User: The target is a DUF493 domain-containing protein from Spirochaetaceae, possibly one domain of it: MKQELQFPLIYDLRVIYGGVATEGISKITRLLKDLSIECCNEVIKPGGKPNLSRLAFSITLISKEQMDSLYSNLNSVPGIKWAT
The starting antibody Fv, with heavy (HC) and light (LC) chains each numbered sequentially, is: VH: EVKLHQSGAELVNPGASVKISCKAPGYTFTSKWVEWVKQRPGHGLEWIGEIHTGNGDTNYNEKFKDKATFTADTSSNTAYMQLSSLTSDDSAVYYCAKLGFAYWGQGTTVTVSS VL: DIELTQSPSSMYASLGERVTITCKASQDVRKHFNWFQQKPGKSPKTLIYHASLLMDGVPSRFSGSGSGQDYSLIISSLEFEDMGIYYCLQKGSIPYTFGGGTKLELK

Modelled complex:
């Protein structure tokens, strides 16, 4: 039997953003705060290219409903190429 | 309940400026967006705008972009709102909020003398 | 700007009654929607975020529902401490906007 997720959950949200890193940070952290998701760390990871930023966010998810809301809303952020 | 701390009440002359601060307790809220809200008695609430205290990025409500200027001190996680060219219409209680309006400050009353 | 039409503007209710407050947005706000309470002379206290998620420490008699343009706040059994003004807020599109408020008074 697979174990269900236990909340609160510290999650490493990783994003590939098609644009400048500071713009991506602002857009993604606006979504996070609008969902009332606490974000304790925002990291620009090495290995980006012009027009492609690698971003990581340390977030706290307090329920499955909040997690589901995050993923359903990530698709609405312009410029996200990929998110985990 | 944890609350954001705002600077104290202001009594100011017309045409002057005022600067209001908003600070989260040092280790409790790491989210960096701060929202600003105006409430006049009997007139409801209006969003003034927001600032990201880490990188200084801002979004202003068009109604307030010539009235309010946001700044921040990243090292202390403190946001500031300056209101300029004050008139009696600017007399209000001003709130800051964080985490998508999950948490609010205690409010700062600004009174512009007539 | 997205307009929020909050109803009713005021109401009387008895202890133990079920209270429903509604808010209609002029556009779809995709559950980017809060409810908060404000008592006289006090700062706002958020009850509900993301349309239906309860803030920590908020009594379970409070609930929120809705999607798209139509949202509701429900108090299943009114208590004396629930008197005050209730507001809705959309944060789906800037500028973020607020409902006009509902003053809840004891009958």

Reply: All structures and binding outcomes here are computed predictions, and none has been measured.

User: The first replacement is HC N to G at position 55, where asparagine hydrogen-bonds to target S26. What happens?

Reply: It is predicted to impair binding. Glycine makes no lasting contact and the antibody sits differently, so that hydrogen bond may help set the pose.

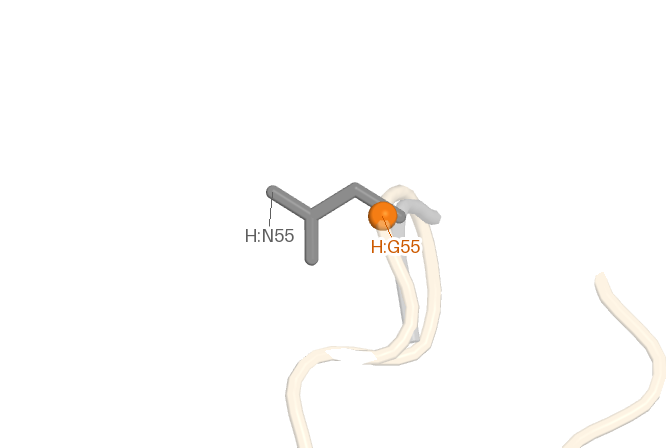
HC N to G at position 55, with the old binder overlaid on the new pose and no target residue near enough to draw; close-ups show old side chains gray, new ones orange and target residues blue. Here and below, any dashes link polar atoms that lie close in one sampled model; the text counts only contacts that most of the models share.

User: Next come HC K to Q at position 32 and LC Y to I at position 96. The lysine grazes target E42, while the tyrosine hydrogen-bonds to target R30, K33 and D34.

Reply: The pair is expected to reduce affinity. HC Q32 bonds to the target's C39 backbone, but LC I96 only brushes K33. Losing the tyrosine's hydrogen bonds is a plausible cause, though neither replacement is isolated.

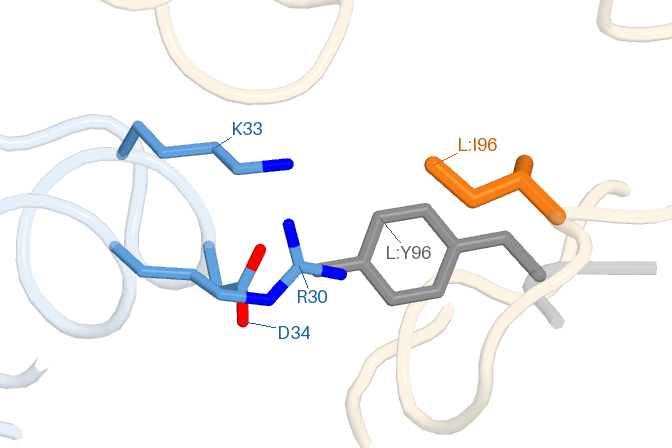
LC Y to I at position 96, with target R30, K33 and D34.

User: What about LC Y to M at position 49, a framework residue resting against target S36?

Reply: Predicted binding is greatly impaired. No reliable complex emerges, perhaps because flexible methionine cannot supply the ring's flat surface.

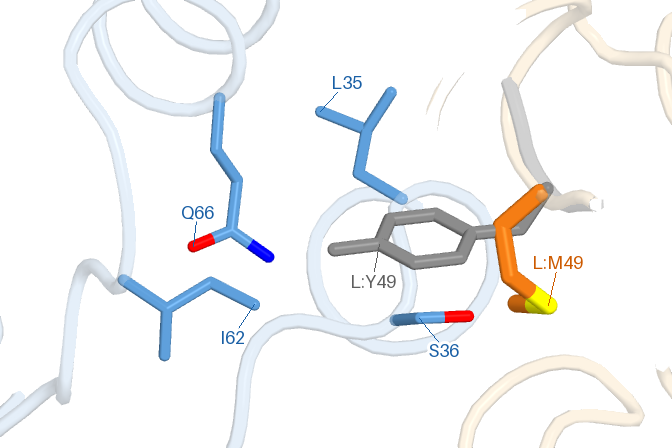
LC Y to M at position 49, overlaid on the earlier pose, with target L35, S36, I62 and Q66.

User: And HC N to D at position 55, again the partner of target S26?

Reply: This is expected to reduce affinity sharply, and the pose becomes uncertain. Aspartate keeps the size but adds charge and loses the amide's donor group. With the glycine result, that suggests the neutral amide matters.

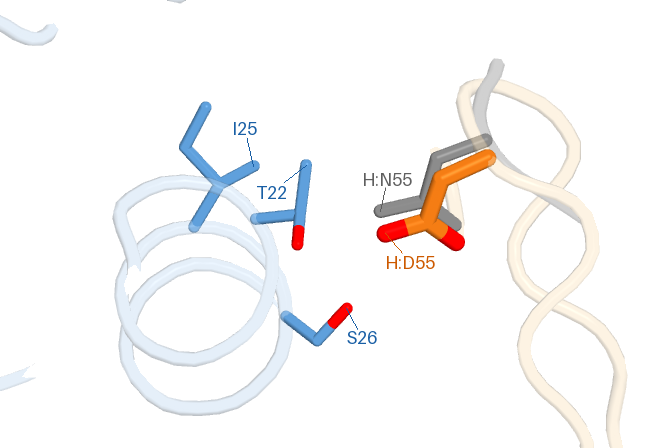
HC N to D at position 55, overlaid on the earlier pose, with target T22, I25 and S26.

User: HC T30 hydrogen-bonds to target E38 and the backbone of C39 and C40, and lies against C40. How does T to P at position 30 fare?

Reply: It is predicted to impair binding. Proline touches target E38 and C40 but has no hydroxyl or backbone NH to donate. A new bond from HC S31 to target E38 apparently cannot compensate.

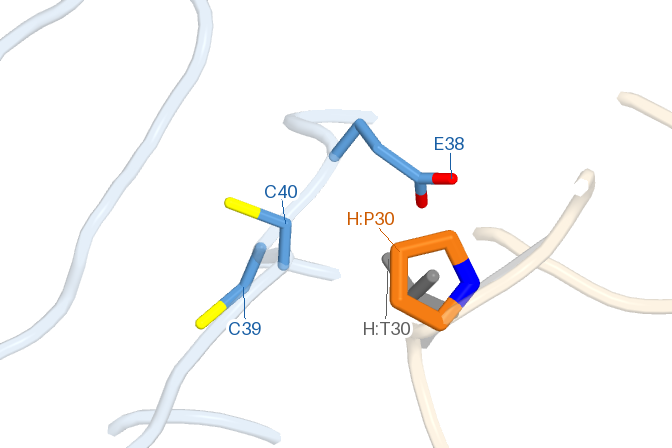
HC T to P at position 30, with target E38, C39 and C40.

User: Now take LC L to A at position 53, where leucine leans on target E65.

Reply: Expected affinity is much reduced. No dependable pose is found, possibly because alanine is too small to support this edge.

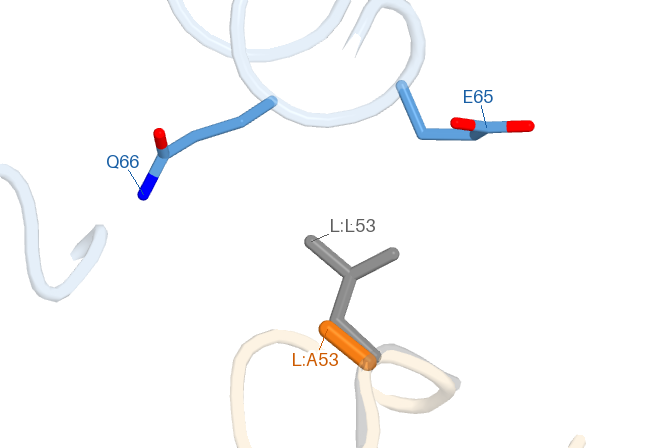
LC L to A at position 53, overlaid on the earlier pose, with target E65 and Q66.

User: This round combines HC D to H at position 57, LC H to L at position 32 and LC L to T at position 53. The old residues respectively touch and hydrogen-bond to target S26, hydrogen-bond to N73, and lean on E65.

Reply: Together they are predicted to improve binding, and this becomes the incumbent. HC H57 keeps the S26 contacts and reaches target T22, LC L32 nestles against target D34 and L35, and LC T53 skims target I62. Added packing may explain the gain, though the credit cannot be divided. Leucine at LC 53 is evidently dispensable in this combination.

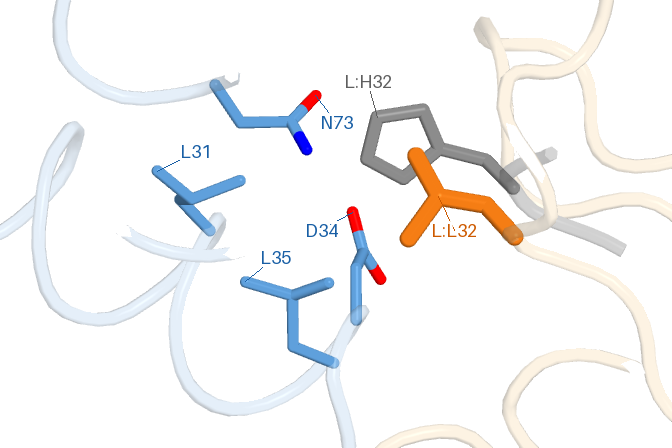
LC H to L at position 32, with target L31, D34, L35 and N73.

User: Consider HC W to Y at position 33, HC L to I at position 99 and LC H to G at position 50. Tryptophan covers target S26, T29, R30 and K33, hydrogen-bonding to T29. Leucine contacts K33, S36 and E38, its backbone bonding to S36. Histidine touches S69.

Reply: The set is expected to reduce affinity considerably. HC Y33 trades the T29 bond for one to the target's S26 backbone, HC I99 loses target K33, and LC G50 has no stable contact. Thinner packing across several sites may be responsible.

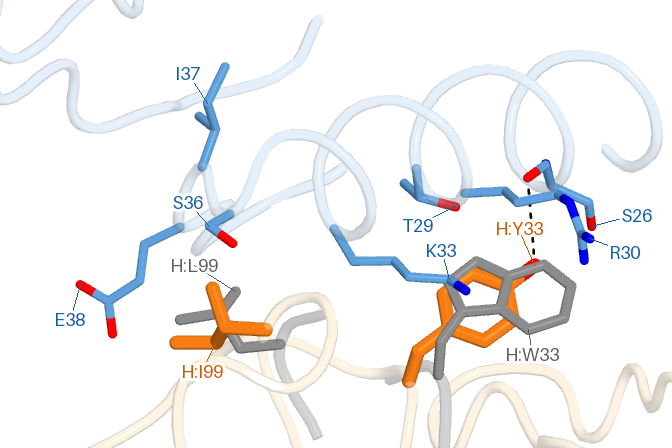
HC W to Y at position 33 and L to I at position 99, with target S26, T29, R30, K33, S36, I37 and E38.

User: What of HC S to D at position 31, LC L to D at position 32 and LC I to L at position 94? Serine grazes target K33, E38 and C39, leucine sits against D34 and L35, and isoleucine brushes R30.

Reply: Binding is predicted to be severely impaired, with no trustworthy pose. The new aspartates could be repelled by target E38 and D34, but their effects are not separated.

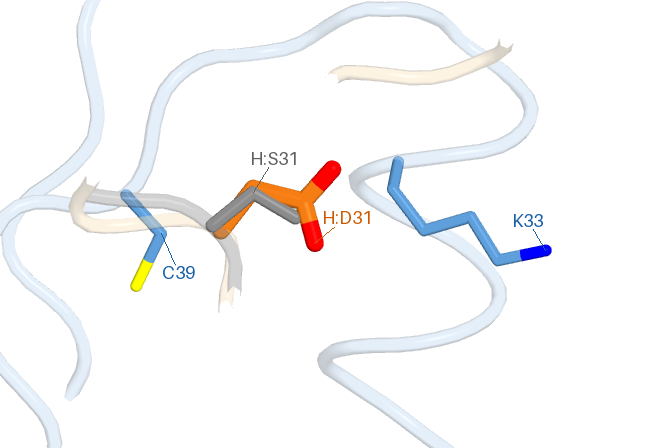
HC S to D at position 31, overlaid on the earlier pose, with target K33 and C39.

User: LC K91 lies along target D34 and hydrogen-bonds to its backbone. What does K to I at position 91 do?

Reply: It is expected to reduce affinity substantially. Isoleucine still touches D34 but loses the hydrogen bond, and LC R30 releases target N73. Lysine's charged amine probably suits this acidic spot better than a hydrocarbon.

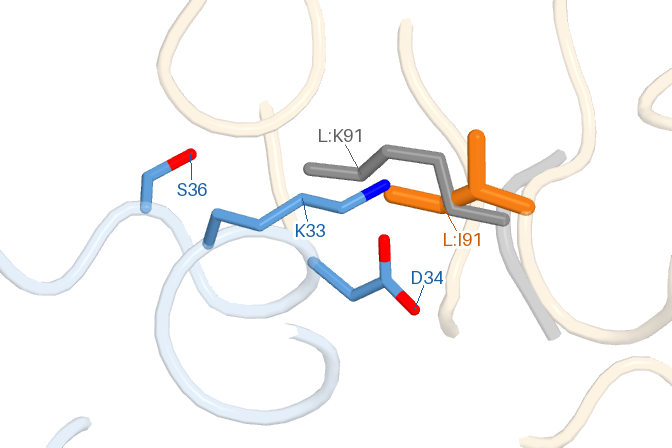
LC K to I at position 91, with target K33, D34 and S36.

User: Next are HC K to N at position 32, HC H to R at position 57 and LC L to I at position 32. The old residues respectively graze target E42, engage T22 and S26, and contact D34 and L35.

Reply: The combination is predicted to impair binding badly. Without a credible pose, there are no contacts to show which replacement is responsible.

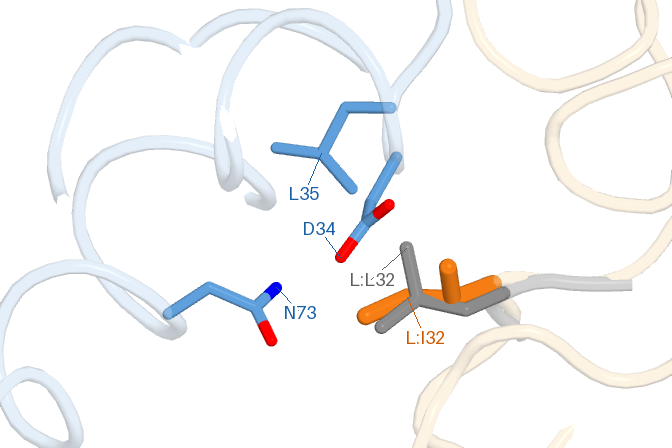
LC L to I at position 32, with target D34, L35 and N73.

User: How about HC A to L at position 102, where alanine only just reaches target S36?

Reply: This is expected to enhance affinity, and it joins the incumbent. Leucine rests against target S36, and LC K91 gains a hydrogen bond to that serine. The larger side chain likely fills spare space, although LC L32 loses contact with target D34.

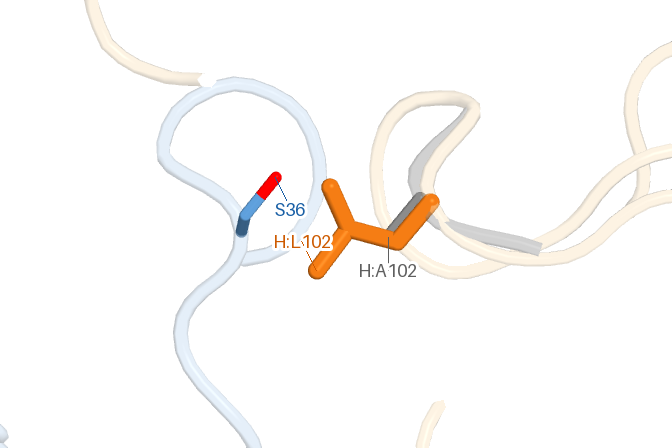
HC A to L at position 102, with target S36.

User: And HC L to H at position 102, altering that contact with target S36?

Reply: The prediction is impaired binding. Histidine touches and hydrogen-bonds to S36, but HC L99 loses its backbone bond there. The new bond may simply displace a more useful one.

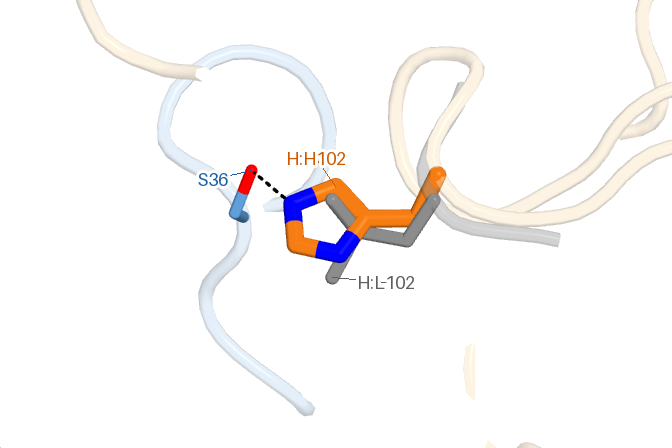
HC L to H at position 102, with target S36.

User: In the incumbent, HC T30 lies against target C39 and C40. What follows from T to N at position 30?

Reply: Predicted binding is essentially unchanged, so threonine stays. Asparagine keeps the C40 contact, suggesting that another small polar residue fits here.

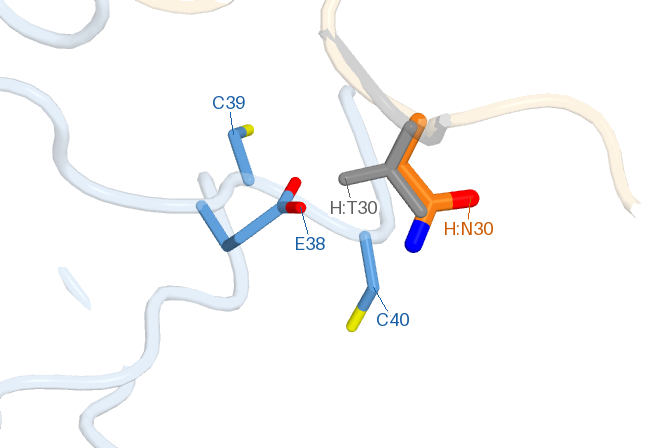
HC T to N at position 30, with target E38, C39 and C40.

User: Take LC L to W at position 32 with LC Y to F at position 96. Leucine contacts target L35, while tyrosine bonds to R30, K33 and D34 and rests on D34.

Reply: Expected affinity is heavily reduced, and no convincing complex forms. Tryptophan may crowd the site, phenylalanine lacks the bonding hydroxyl, and either could be the cause.

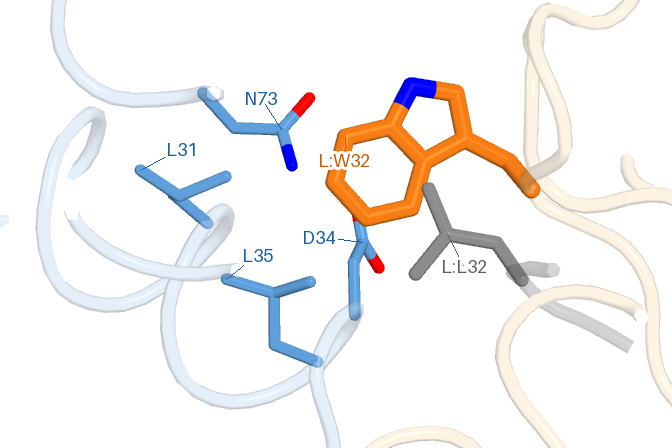
LC L to W at position 32, with target L31, D34, L35 and N73.

User: What about HC F to V at position 29 and HC E to D at position 50? Phenylalanine skims target E38, and glutamate forms salt bridges with R30 and K33.

Reply: The pair is predicted to improve binding and enters the incumbent. Both residues keep those contacts, while the HC T30 and S31 backbones gain bonds to target E38, and HC H52 to target E42. The smaller side chains may let the loops settle closer, though neither is tested alone.

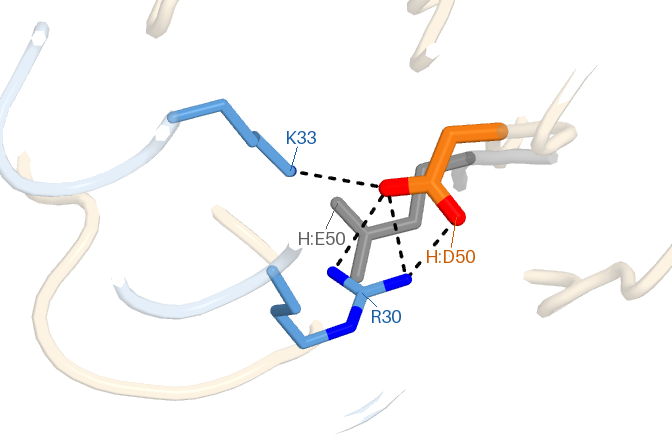
HC E to D at position 50, with target R30 and K33.

User: And HC L to D at position 99, where leucine touches target S36 and bonds to it through the backbone?

Reply: A large reduction in affinity is expected, so leucine stays. Aspartate only brushes target K33 and S36, and HC T30 loses its bonds to target E38 and C39. Negative charge near E38 may push this region away.

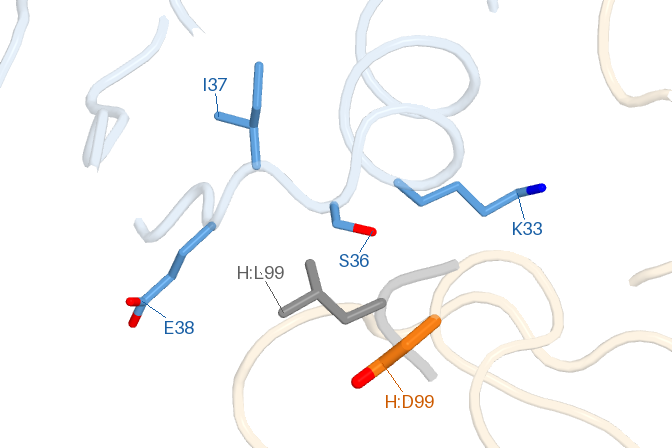
HC L to D at position 99, with target K33, S36, I37 and E38.

User: Which design is best overall?

Reply: The incumbent carrying HC V29, D50, H57 and L102 with LC L32 and T53 is predicted to bind far better than the start, with a confidently modelled interface: VH: EVKLHQSGAELVNPGASVKISCKAPGYTVTSKWVEWVKQRPGHGLEWIGDIHTGNGHTNYNEKFKDKATFTADTSSNTAYMQLSSLTSDDSAVYYCAKLGFLYWGQGTTVTVSS VL: DIELTQSPSSMYASLGERVTITCKASQDVRKLFNWFQQKPGKSPKTLIYHASTLMDGVPSRFSGSGSGQDYSLIISSLEFEDMGIYYCLQKGSIPYTFGGGTKLELK

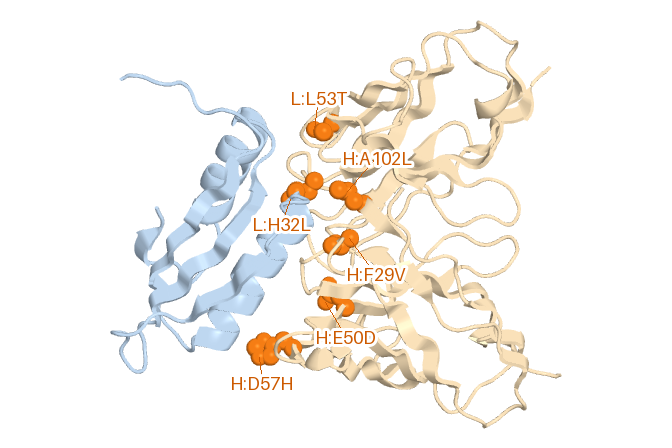
The final complex, with target pale blue, binder pale orange and side chains differing from the start as orange spheres.

User: What does this target want from a binder?

Reply: The predictions favor complementing the target's helix from S26 to D34. Its R30 and K33 meet acidic HC D50, with HC E35 also pairing with K33 and HC W33 providing a broad aromatic cover. LC Y96 and K91 supply hydrogen bonds around target D34, while neutral HC N55 and H57 bond to target S26.

Along the following loop, they favor leucine at LC 32 against target L35, and HC L99, HC L102 and LC Y49 around target S36. A small polar residue at HC 30 suits target E38 to C40.

They disfavor glycine or aspartate at HC 55, proline at HC 30, aspartate at HC 99, histidine at HC 102, and methionine, alanine and isoleucine at LC 49, 53 and 91 respectively. Removing the LC Y96 hydroxyl also looks risky, although that evidence comes only from combined replacements.